Designing a minibinder for a Nitrosopumilus SRPBCC protein

The target is an SRPBCC family protein from an unclassified Nitrosopumilus. Its binding site spans several β-strands and the neighbouring helical and loop residues.

Target sequence: MTARAPPDRVWSIISNIAGLPAWAAGAKKTTYLSKKRRGVGAARLITFEDGSRVEEHVTSWKAGESYTYVATSGLPVRAYVATISIRGARRGTEITWQSFICADMKEKEFAGFLAFMGSFYDSSLGNLKGLLERPRCK

Starting binder, 91 residues: MKLKIGNVEVEIELSKDGKDVSVFIRYEKATDEQKEKIVKILDEAIEKAKDEAVKELLEFIKELVKDNPDGDIYLEFMLFRPPRPYARIRR

The two are predicted to dock like this:
């Protein structure tokens, strides 16, 4: 996805790992589970509108460019590792969100879970783009 | 498989049948030479793995090391039996 915003502004939003309610689909509240607010070892608890809760820990961090995190609770997975990254582009900033997911469930259930995760990424990135491209209030 | 060079630590253990893996990777910064060695160990593990989910996790980790070489990493994974579906998502 590309947003019409400078990379520093995009990074300032995505690097606030407790700021998910501003753009992540269905995120009601996000709090820190760690004293660190940035970098490897930072951790967050996401509470969604449906009452579900997900715990995530940052495992890689490159300031201004990307961070990687793992889900440790709240998702029906054996492994979930994801990276959100940015790169300067001619017309703004390219934002990429990617993950590896492995779960102990049947193929049909997993296909449904993948569809849900894909929709979550799509909706969240759409919200983020809207936030970044909206005129600022005076 | 083990690598310890300066502040770079890598441990990758595959089961005998190549279907289970544990991965530990930690560094704060790595030189290009150190990163080449990390990638080589990951490639060896990918070659020996017999489970597609294990291979794809190792590929994801390899891409992470290659695409964000100057950043900090602290990573630990264990994928053990039984068989499970997996996927990658990219948006």
């Amino acid at each position: 996805m590309t947003a019409r915003a400078p990379p520093d502004r995009v990074w300032s939003i995505i690097s606030n790992i407790a700021g998910l309610p501003a753009w992540a689909a269905g995120a009601k509240k996000t709090t820190y589970l760690s004293k660190k607010r940035r970098g490897v070892g930072a951790a967050r608890l996401i509470t969604f509108e449906d009452g579900s809760r997900v715990e995530e820990h940052v495992t890689s961090w490159k300031a201004g460019e990307s961070y990687t995190y793992v889900a440790t609770s709240g998702l029906p997975v054996r492994a979930y590792v994801a990276t959100i990254s940015i790169r300067g582009a001619r017309r703004g900033t390219e934002i990429t969100w990617q993950s590896f997911i492995c779960a102990d469930m049947k193929e049909k259930e997993f296909a449904g879970f993948l569809a849900f995760m894909g929709s979550f990424y799509d909706s969240s990135l759409g919200n983020l783009k809207g936030l970044l491209e909206r005129p600022r209030c005076k | 498989m083990k690598l310890k060079i300066g502040n770079v630590e890598v441990e990758i253990e595959l089961s005998k049948d190549g279907k289970d893996v544990s991965v530990f990777i930690r560094y704060e910064k790595a030189t290009d030479e150190q990163k080449e060695k990390i990638v080589k160990i990951l490639d060896e593990a990918i070659e020996k793995a017999k489970d597609e989910a294990v291979k794809e996790l190792l590929e994801f980790i390899k891409e992470l090391v290659k695409d964000n070489p100057d950043g900090d990493i602290y990573l630990e994974f264990m994928l053990f039996r039984p068989p499970r579906p997996y996927a990658r998502i990219r948006r």

Nothing here is measured: every structure and outcome is a computed prediction.

At the start, binder strands 4 and 5 pair with the target's backbone, while helix 2 lies across its strands. Each mutant changes the binder and is compared with the template, the best design so far. Changes carry forward only when a mutant becomes the template.

1. How do L to I at position 57 and D to K at position 72 affect recognition of the target? Predicted recognition suffers greatly. In the template, L57 in helix 2 rests on target F100, and D72 in strand 4 makes backbone hydrogen bonds to target S60 and W61. The mutant cannot be placed reliably, so neither change can be singled out.

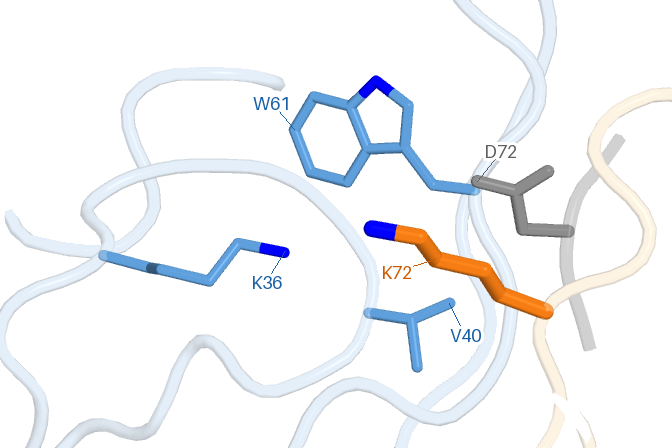
D to K at position 72 near target K36, V40 and W61, with the old side chain gray, the new one orange and target residues blue. Here and below, any dashes link polar atoms that lie close in one sampled model; the text counts only contacts that most of the models share.

2. Would the mutant with R to I at position 88 bind less well than the template? Yes, it is predicted to bind less well. This strand 5 residue still touches target Q98 and F100, but isoleucine cannot keep the hydrogen bond to Q98. The backbone bond from binder F80 to target R78 also disappears, and either loss may contribute.

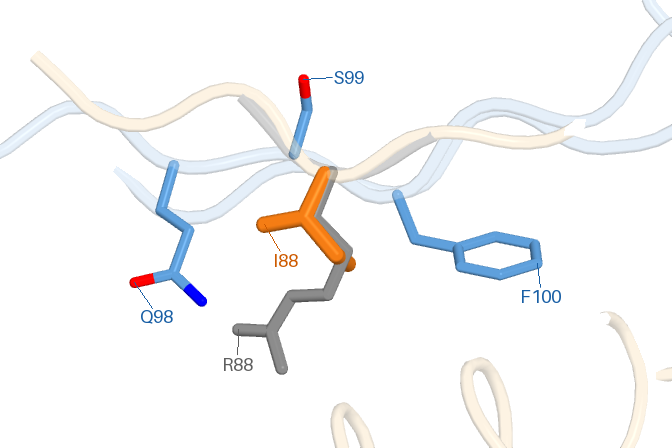
R to I at position 88, with target Q98, S99 and F100.

3. Does Y to D at position 74 make the binder less effective? No, it is predicted to be more effective, and this mutant becomes the template. Both residues pair strand 4 with target T59 through the backbone, while elsewhere binder R91 loses its packing against target D122. These contacts do not explain the gain.

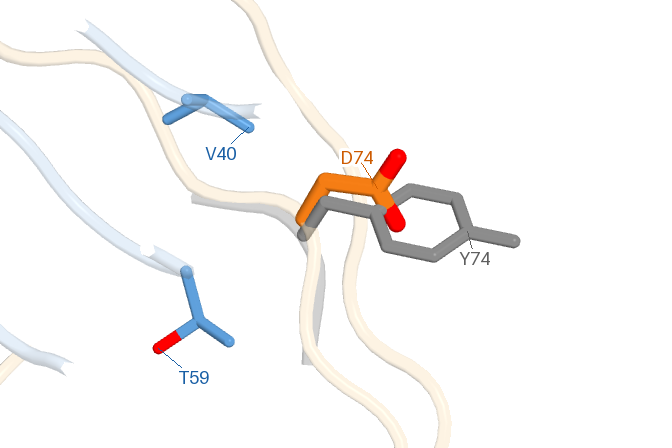
Y to D at position 74, with target V40 and T59.

4. Would R to V at position 91 be a gain or a loss for binding? A predicted loss. At the end of strand 5, valine keeps the backbone pairing with target W97 and the contact with target Y121. Being uncharged, it gives up the salt bridge to target D122, which is the likely cost.

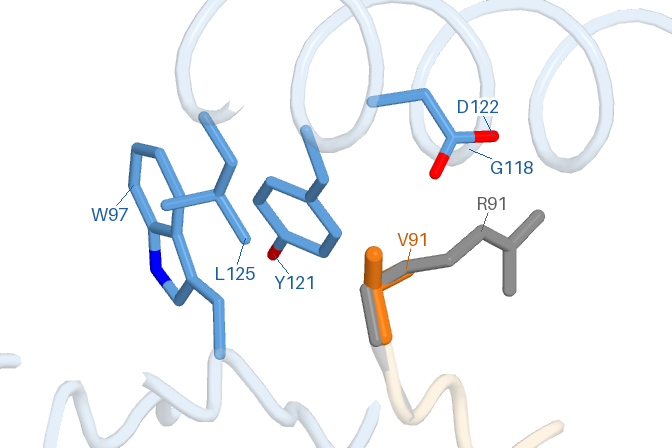
R to V at position 91, with target W97, Y121 and D122.

5. Does L to Y at position 57 favour or disfavour binding? It strongly disfavours predicted binding. The leucine sits against target F100, whereas the mutant finds no dependable position on the target. A larger ring with a polar tip may fit poorly between helix 2 and the target's strands.

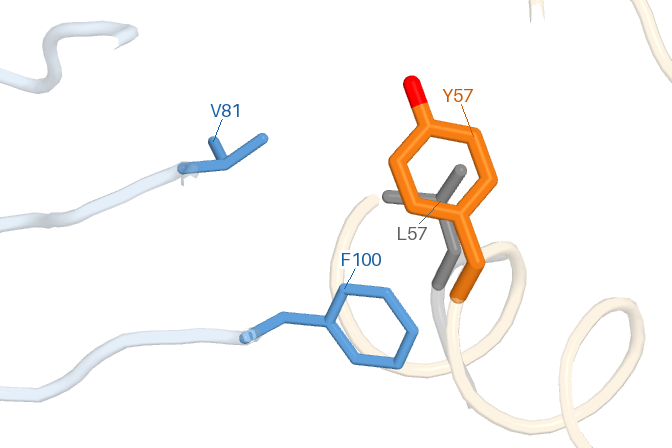
L to Y at position 57, with target V81 and F100.

6. With R to E at position 84 and A to K at position 87, does the binder hold on as well as before? No, its predicted hold is far weaker, and its placement is uncertain. In the template, loop residue R84 touches target C102 near the like-charged target R78, and A87 in strand 5 nestles against target F110 and L114. Lysine plausibly suits that hydrophobic patch badly, though the two changes cannot be separated.

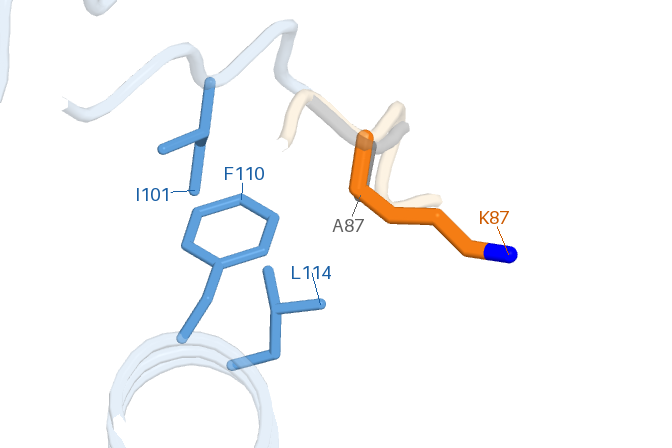
A to K at position 87, with target I101, F110 and L114.

7. What does E to L at position 56 do to recognition? Predicted recognition suffers. Both side chains reach from helix 2 to target F100, so the contacts leave the decline unexplained. A more hydrophobic residue beside an aromatic ring is no guarantee of improvement.

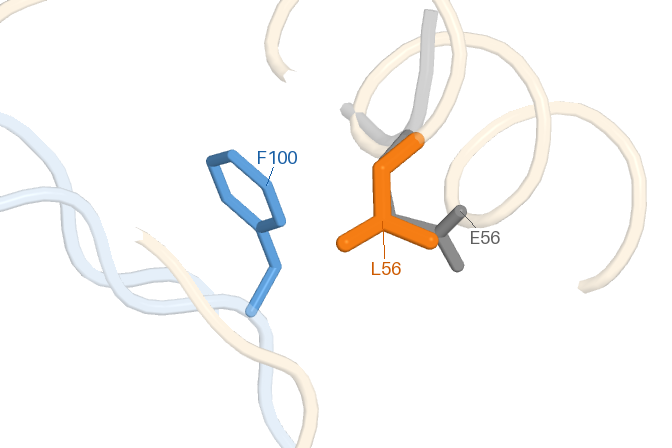
E to L at position 56, with target F100.

8. Would F to K at position 80 and Y to K at position 86 weaken binding? Yes, binding is expected to weaken. K80 in strand 4 retains the backbone bond to target R78, and K86 in strand 5 still meets target F100 and C102. Lysine may cover that surface less well than a ring, or its charge may be unwelcome near target R78.

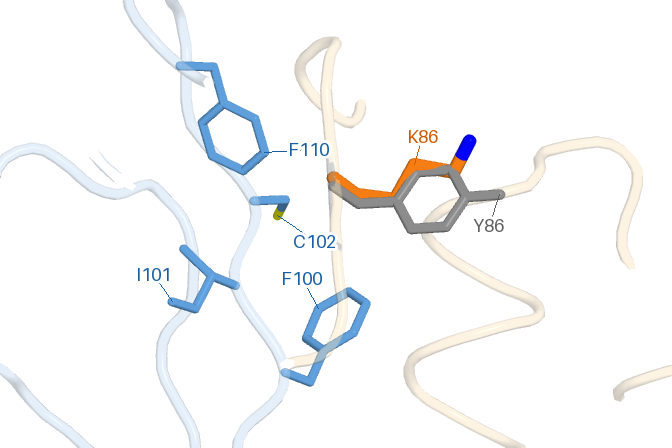
Y to K at position 86, with target F100, I101, C102 and F110.

9. Does I to L at position 73 render the binder less effective? No, it is predicted to be about equally effective, and the template stays. Either strand 4 residue only grazes target V40, T59 and S60, which may explain the tolerance. Binder F60 loses contact with target A82 at no evident cost.

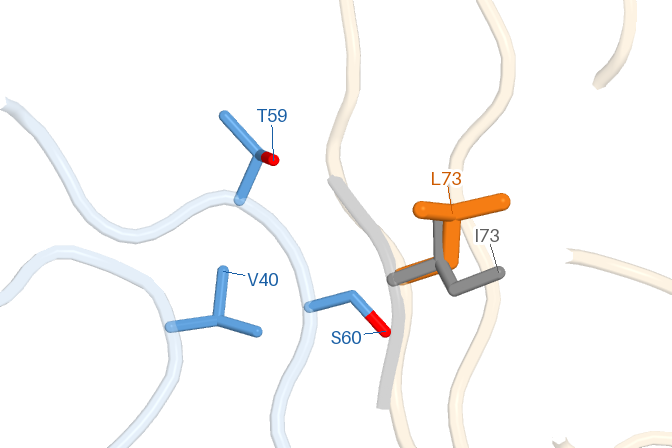
I to L at position 73, with target V40, T59 and S60.

10. Would D to E at position 72 with F to I at position 77 be a gain or a loss? A predicted gain, and both strand 4 changes enter the template. The longer E72 keeps the backbone bonds to target S60 and W61 and now reaches target V40. The smaller I77 stays on target V81 but leaves target V70 and A79. Either change, or both, could be responsible.

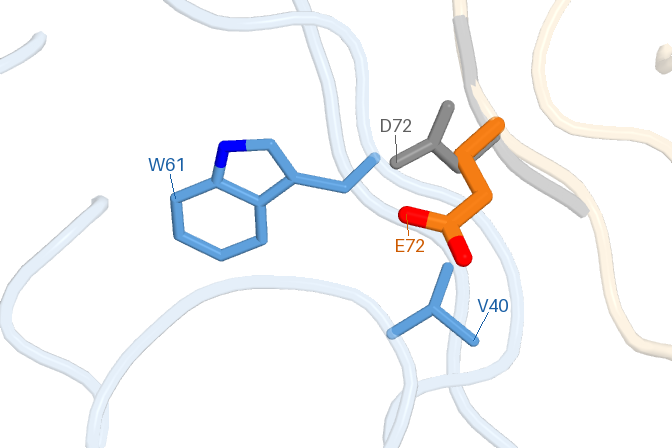
D to E at position 72, with target V40 and W61.

11. On this template, does R to I at position 88 favour or disfavour binding? It does neither appreciably in the prediction, and R88 stays. Contact with target F100 survives and the hydrogen bond to target Q98 goes. Unlike in mutant 2, nothing is lost elsewhere, suggesting that the cost of this change depends on the rest of the binder.

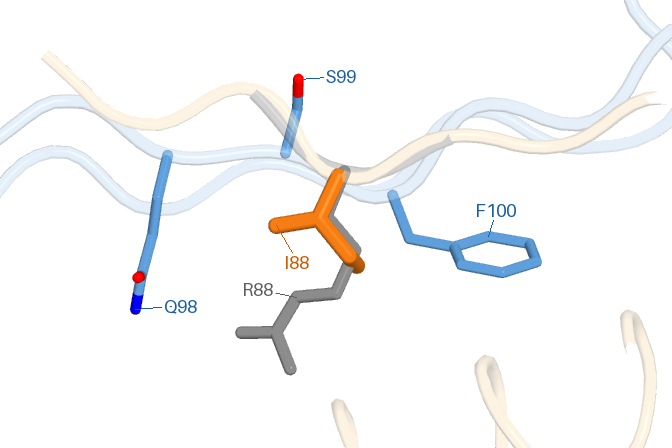
R to I at position 88, with target Q98, S99 and F100.

12. After R to N at position 81, does the binder still hold on as well? Yes, and its predicted hold is even better, making this the template. The loop arginine has no lasting target contact, while asparagine just brushes target R78. Removing a positive charge near that target arginine may ease repulsion.

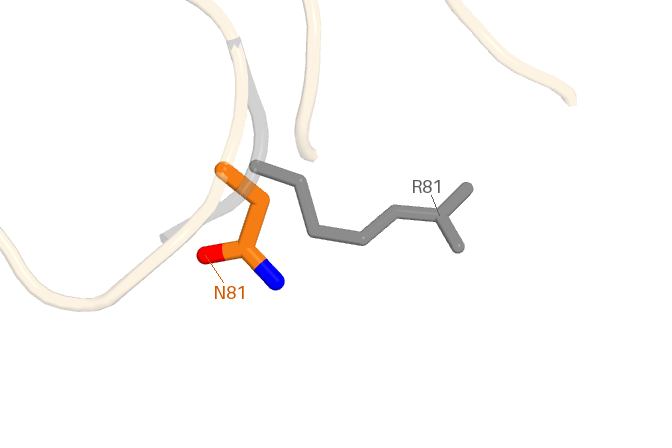
R to N at position 81, with no target residue close enough to be drawn.

13. How does recognition respond to D to E at position 67 and R to N at position 91? It is predicted to suffer greatly. Position 67 in helix 2 loses its faint touch on target K62. N91 keeps its contacts with target W97 and Y121 but offers target D122 a hydrogen bond in place of a salt bridge. That echoes mutant 4, although the change at 67 may share the blame.

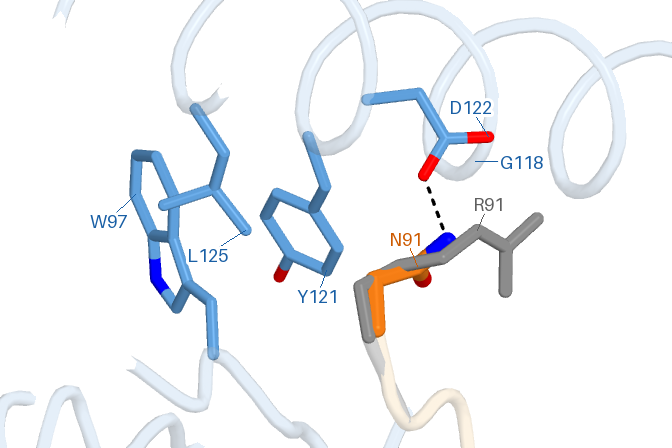
R to N at position 91, with target W97, Y121 and D122.

14. Would a mutant with F to Q at position 80 and A to M at position 87 bind less well? Yes, far less well, by prediction. The backbone bonds to target R78 and I101 persist, and M87 meets target F110 and L114 as alanine does. Methionine may crowd a space suited to a methyl group, but losing the ring at 80 could also matter.

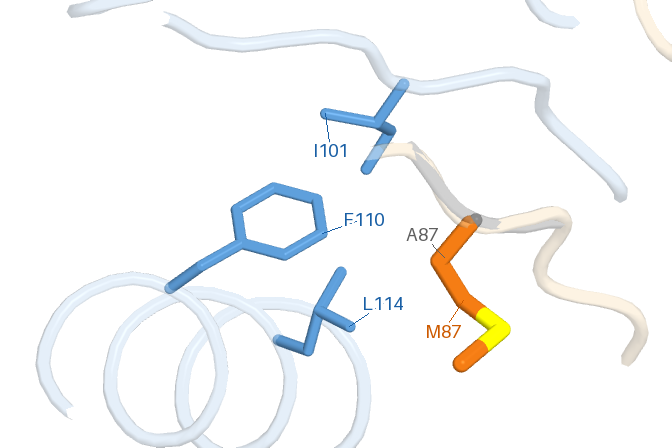
A to M at position 87, with target I101, F110 and L114.

15. Do I to V at position 41 and P to G at position 83 make the binder less effective? No, it is modelled as more effective, and both join the template. Position 41 in helix 1 makes no steady target contact either way, and loop position 83 loses a slight touch on target D104. Binder R84, however, gains packing and a salt bridge with D104, despite nearing the positive target R78. A more flexible loop may allow this, though the glycine is not tested alone.

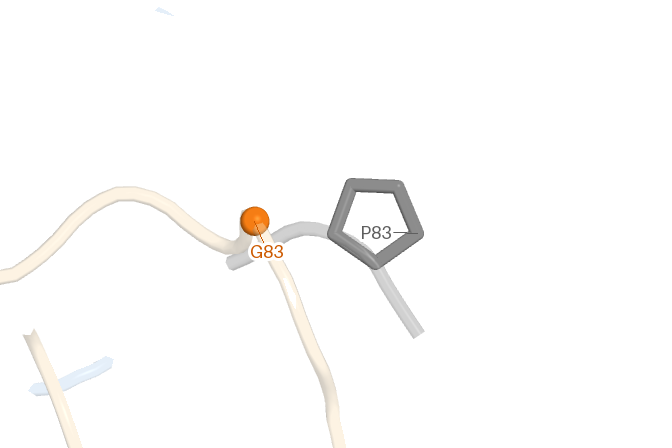
P to G at position 83, with no target residue close enough to be drawn.

16. Are V to L at position 39 and R to I at position 88 a gain or a loss together? A computed loss. Neither residue at 39, in helix 1, steadily engages the target. I88 stays on target F100 without the hydrogen bond to target Q98, and binder R91 stops packing against target D122. As in mutant 2, a contact lost elsewhere accompanies the decline, but L39 may also contribute.

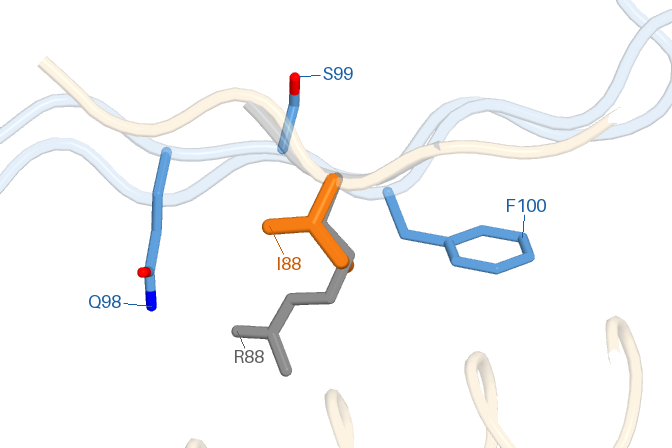
R to I at position 88, with target Q98, S99 and F100.

17. Do I to F at position 77 and R to M at position 91 favour or disfavour binding? They are predicted to disfavour it. F77 trades target V81 for target V70 and A79. M91 keeps its backbone pairing and lies against target G118 and Y121, but lacks the salt bridge to target D122. That loss fits the other mutants at 91, without clearing F77.

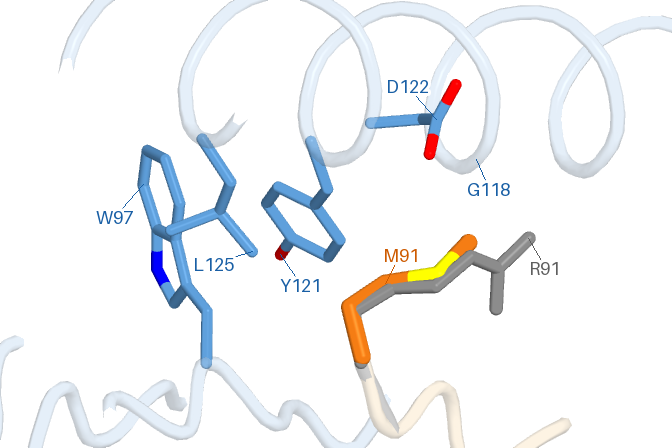
R to M at position 91, with target W97, G118, Y121 and D122.

18. With R to E at position 88, does the binder hold on as well as the template? No, it is expected to hold on less well. Arginine bonds to target Q98 and lies along target F100, whereas glutamate only skims target S99 and F100. The shorter, negative side chain apparently fills neither role.

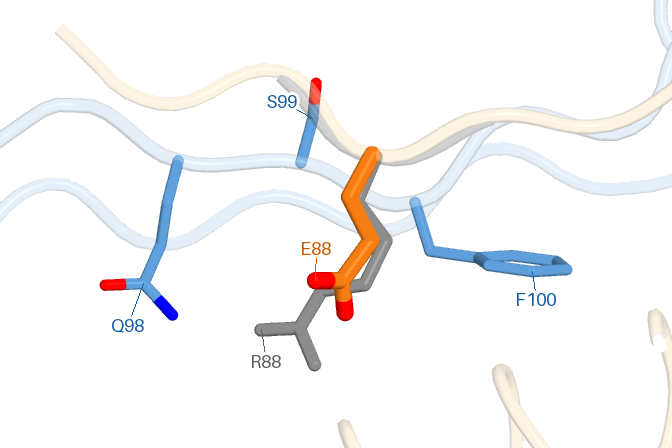
R to E at position 88, with target Q98, S99 and F100.

19. What do I to F at position 89 and R to M at position 90 mean for recognition? Predicted recognition suffers. In strand 5, F89 keeps the backbone pairing with target S99 and the contacts with target I101, L114, M117 and Y121, adding G118. M90 still touches target T96 and Q98 but loses the hydrogen bond to Q98, and binder R91 loses packing on target D122. The ring's bulk or the missing bond could be responsible.

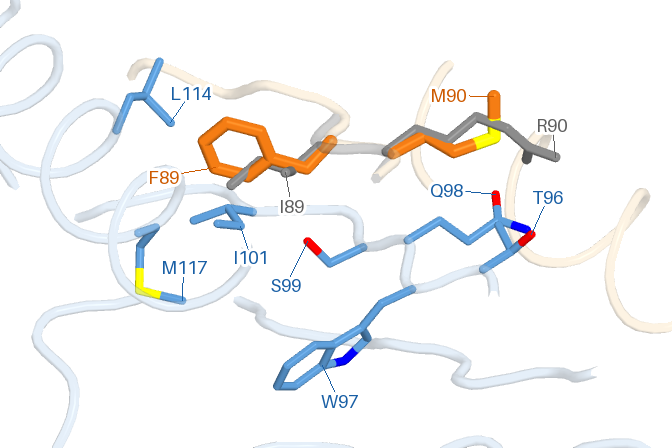
I to F at position 89 and R to M at position 90, with target T96, Q98, S99, I101, L114 and M117.

The best design overall is mutant 15, with a confidently modelled interface and far better predicted binding than the start. It carries I to V at position 41, D to E at 72, Y to D at 74, F to I at 77, R to N at 81 and P to G at 83.

Final sequence: MKLKIGNVEVEIELSKDGKDVSVFIRYEKATDEQKEKIVKVLDEAIEKAKDEAVKELLEFIKELVKDNPDGEIDLEIMLFNPGRPYARIRR

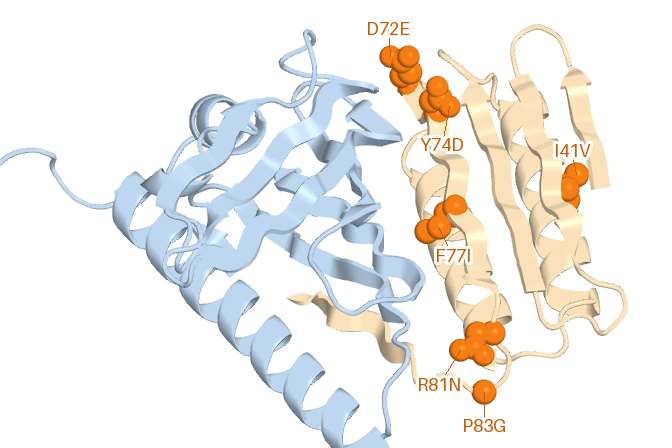
The final complex, with the target pale blue, the binder pale orange and side chains that differ from the start as orange spheres.

What does this target want from a binder? The predictions favour backbone pairing on two fronts: strand 4 with target T59 and W61, and strand 5 with target W97, S99 and I101. Between them, hydrophobic binder residues L57, F60, L79 and Y86 gather around target F100. Strand 5 fares best with a small A87 against target F110 and L114, an aliphatic I89, and a positive R91 for target D122. Binder R88 and R90 both hydrogen-bond to target Q98, although isoleucine at 88 is tolerated in one setting.

Around this core, the predictions favour binder D74 and a neutral N81 individually, and E72 with I77 and V41 with G83 as pairs. They argue against tyrosine at 57, leucine at 56, glutamate at 88 and removing the charge at 91. Long side chains at 87 and loss of the rings at 80 and 86 also look risky, though that evidence comes only from combined changes.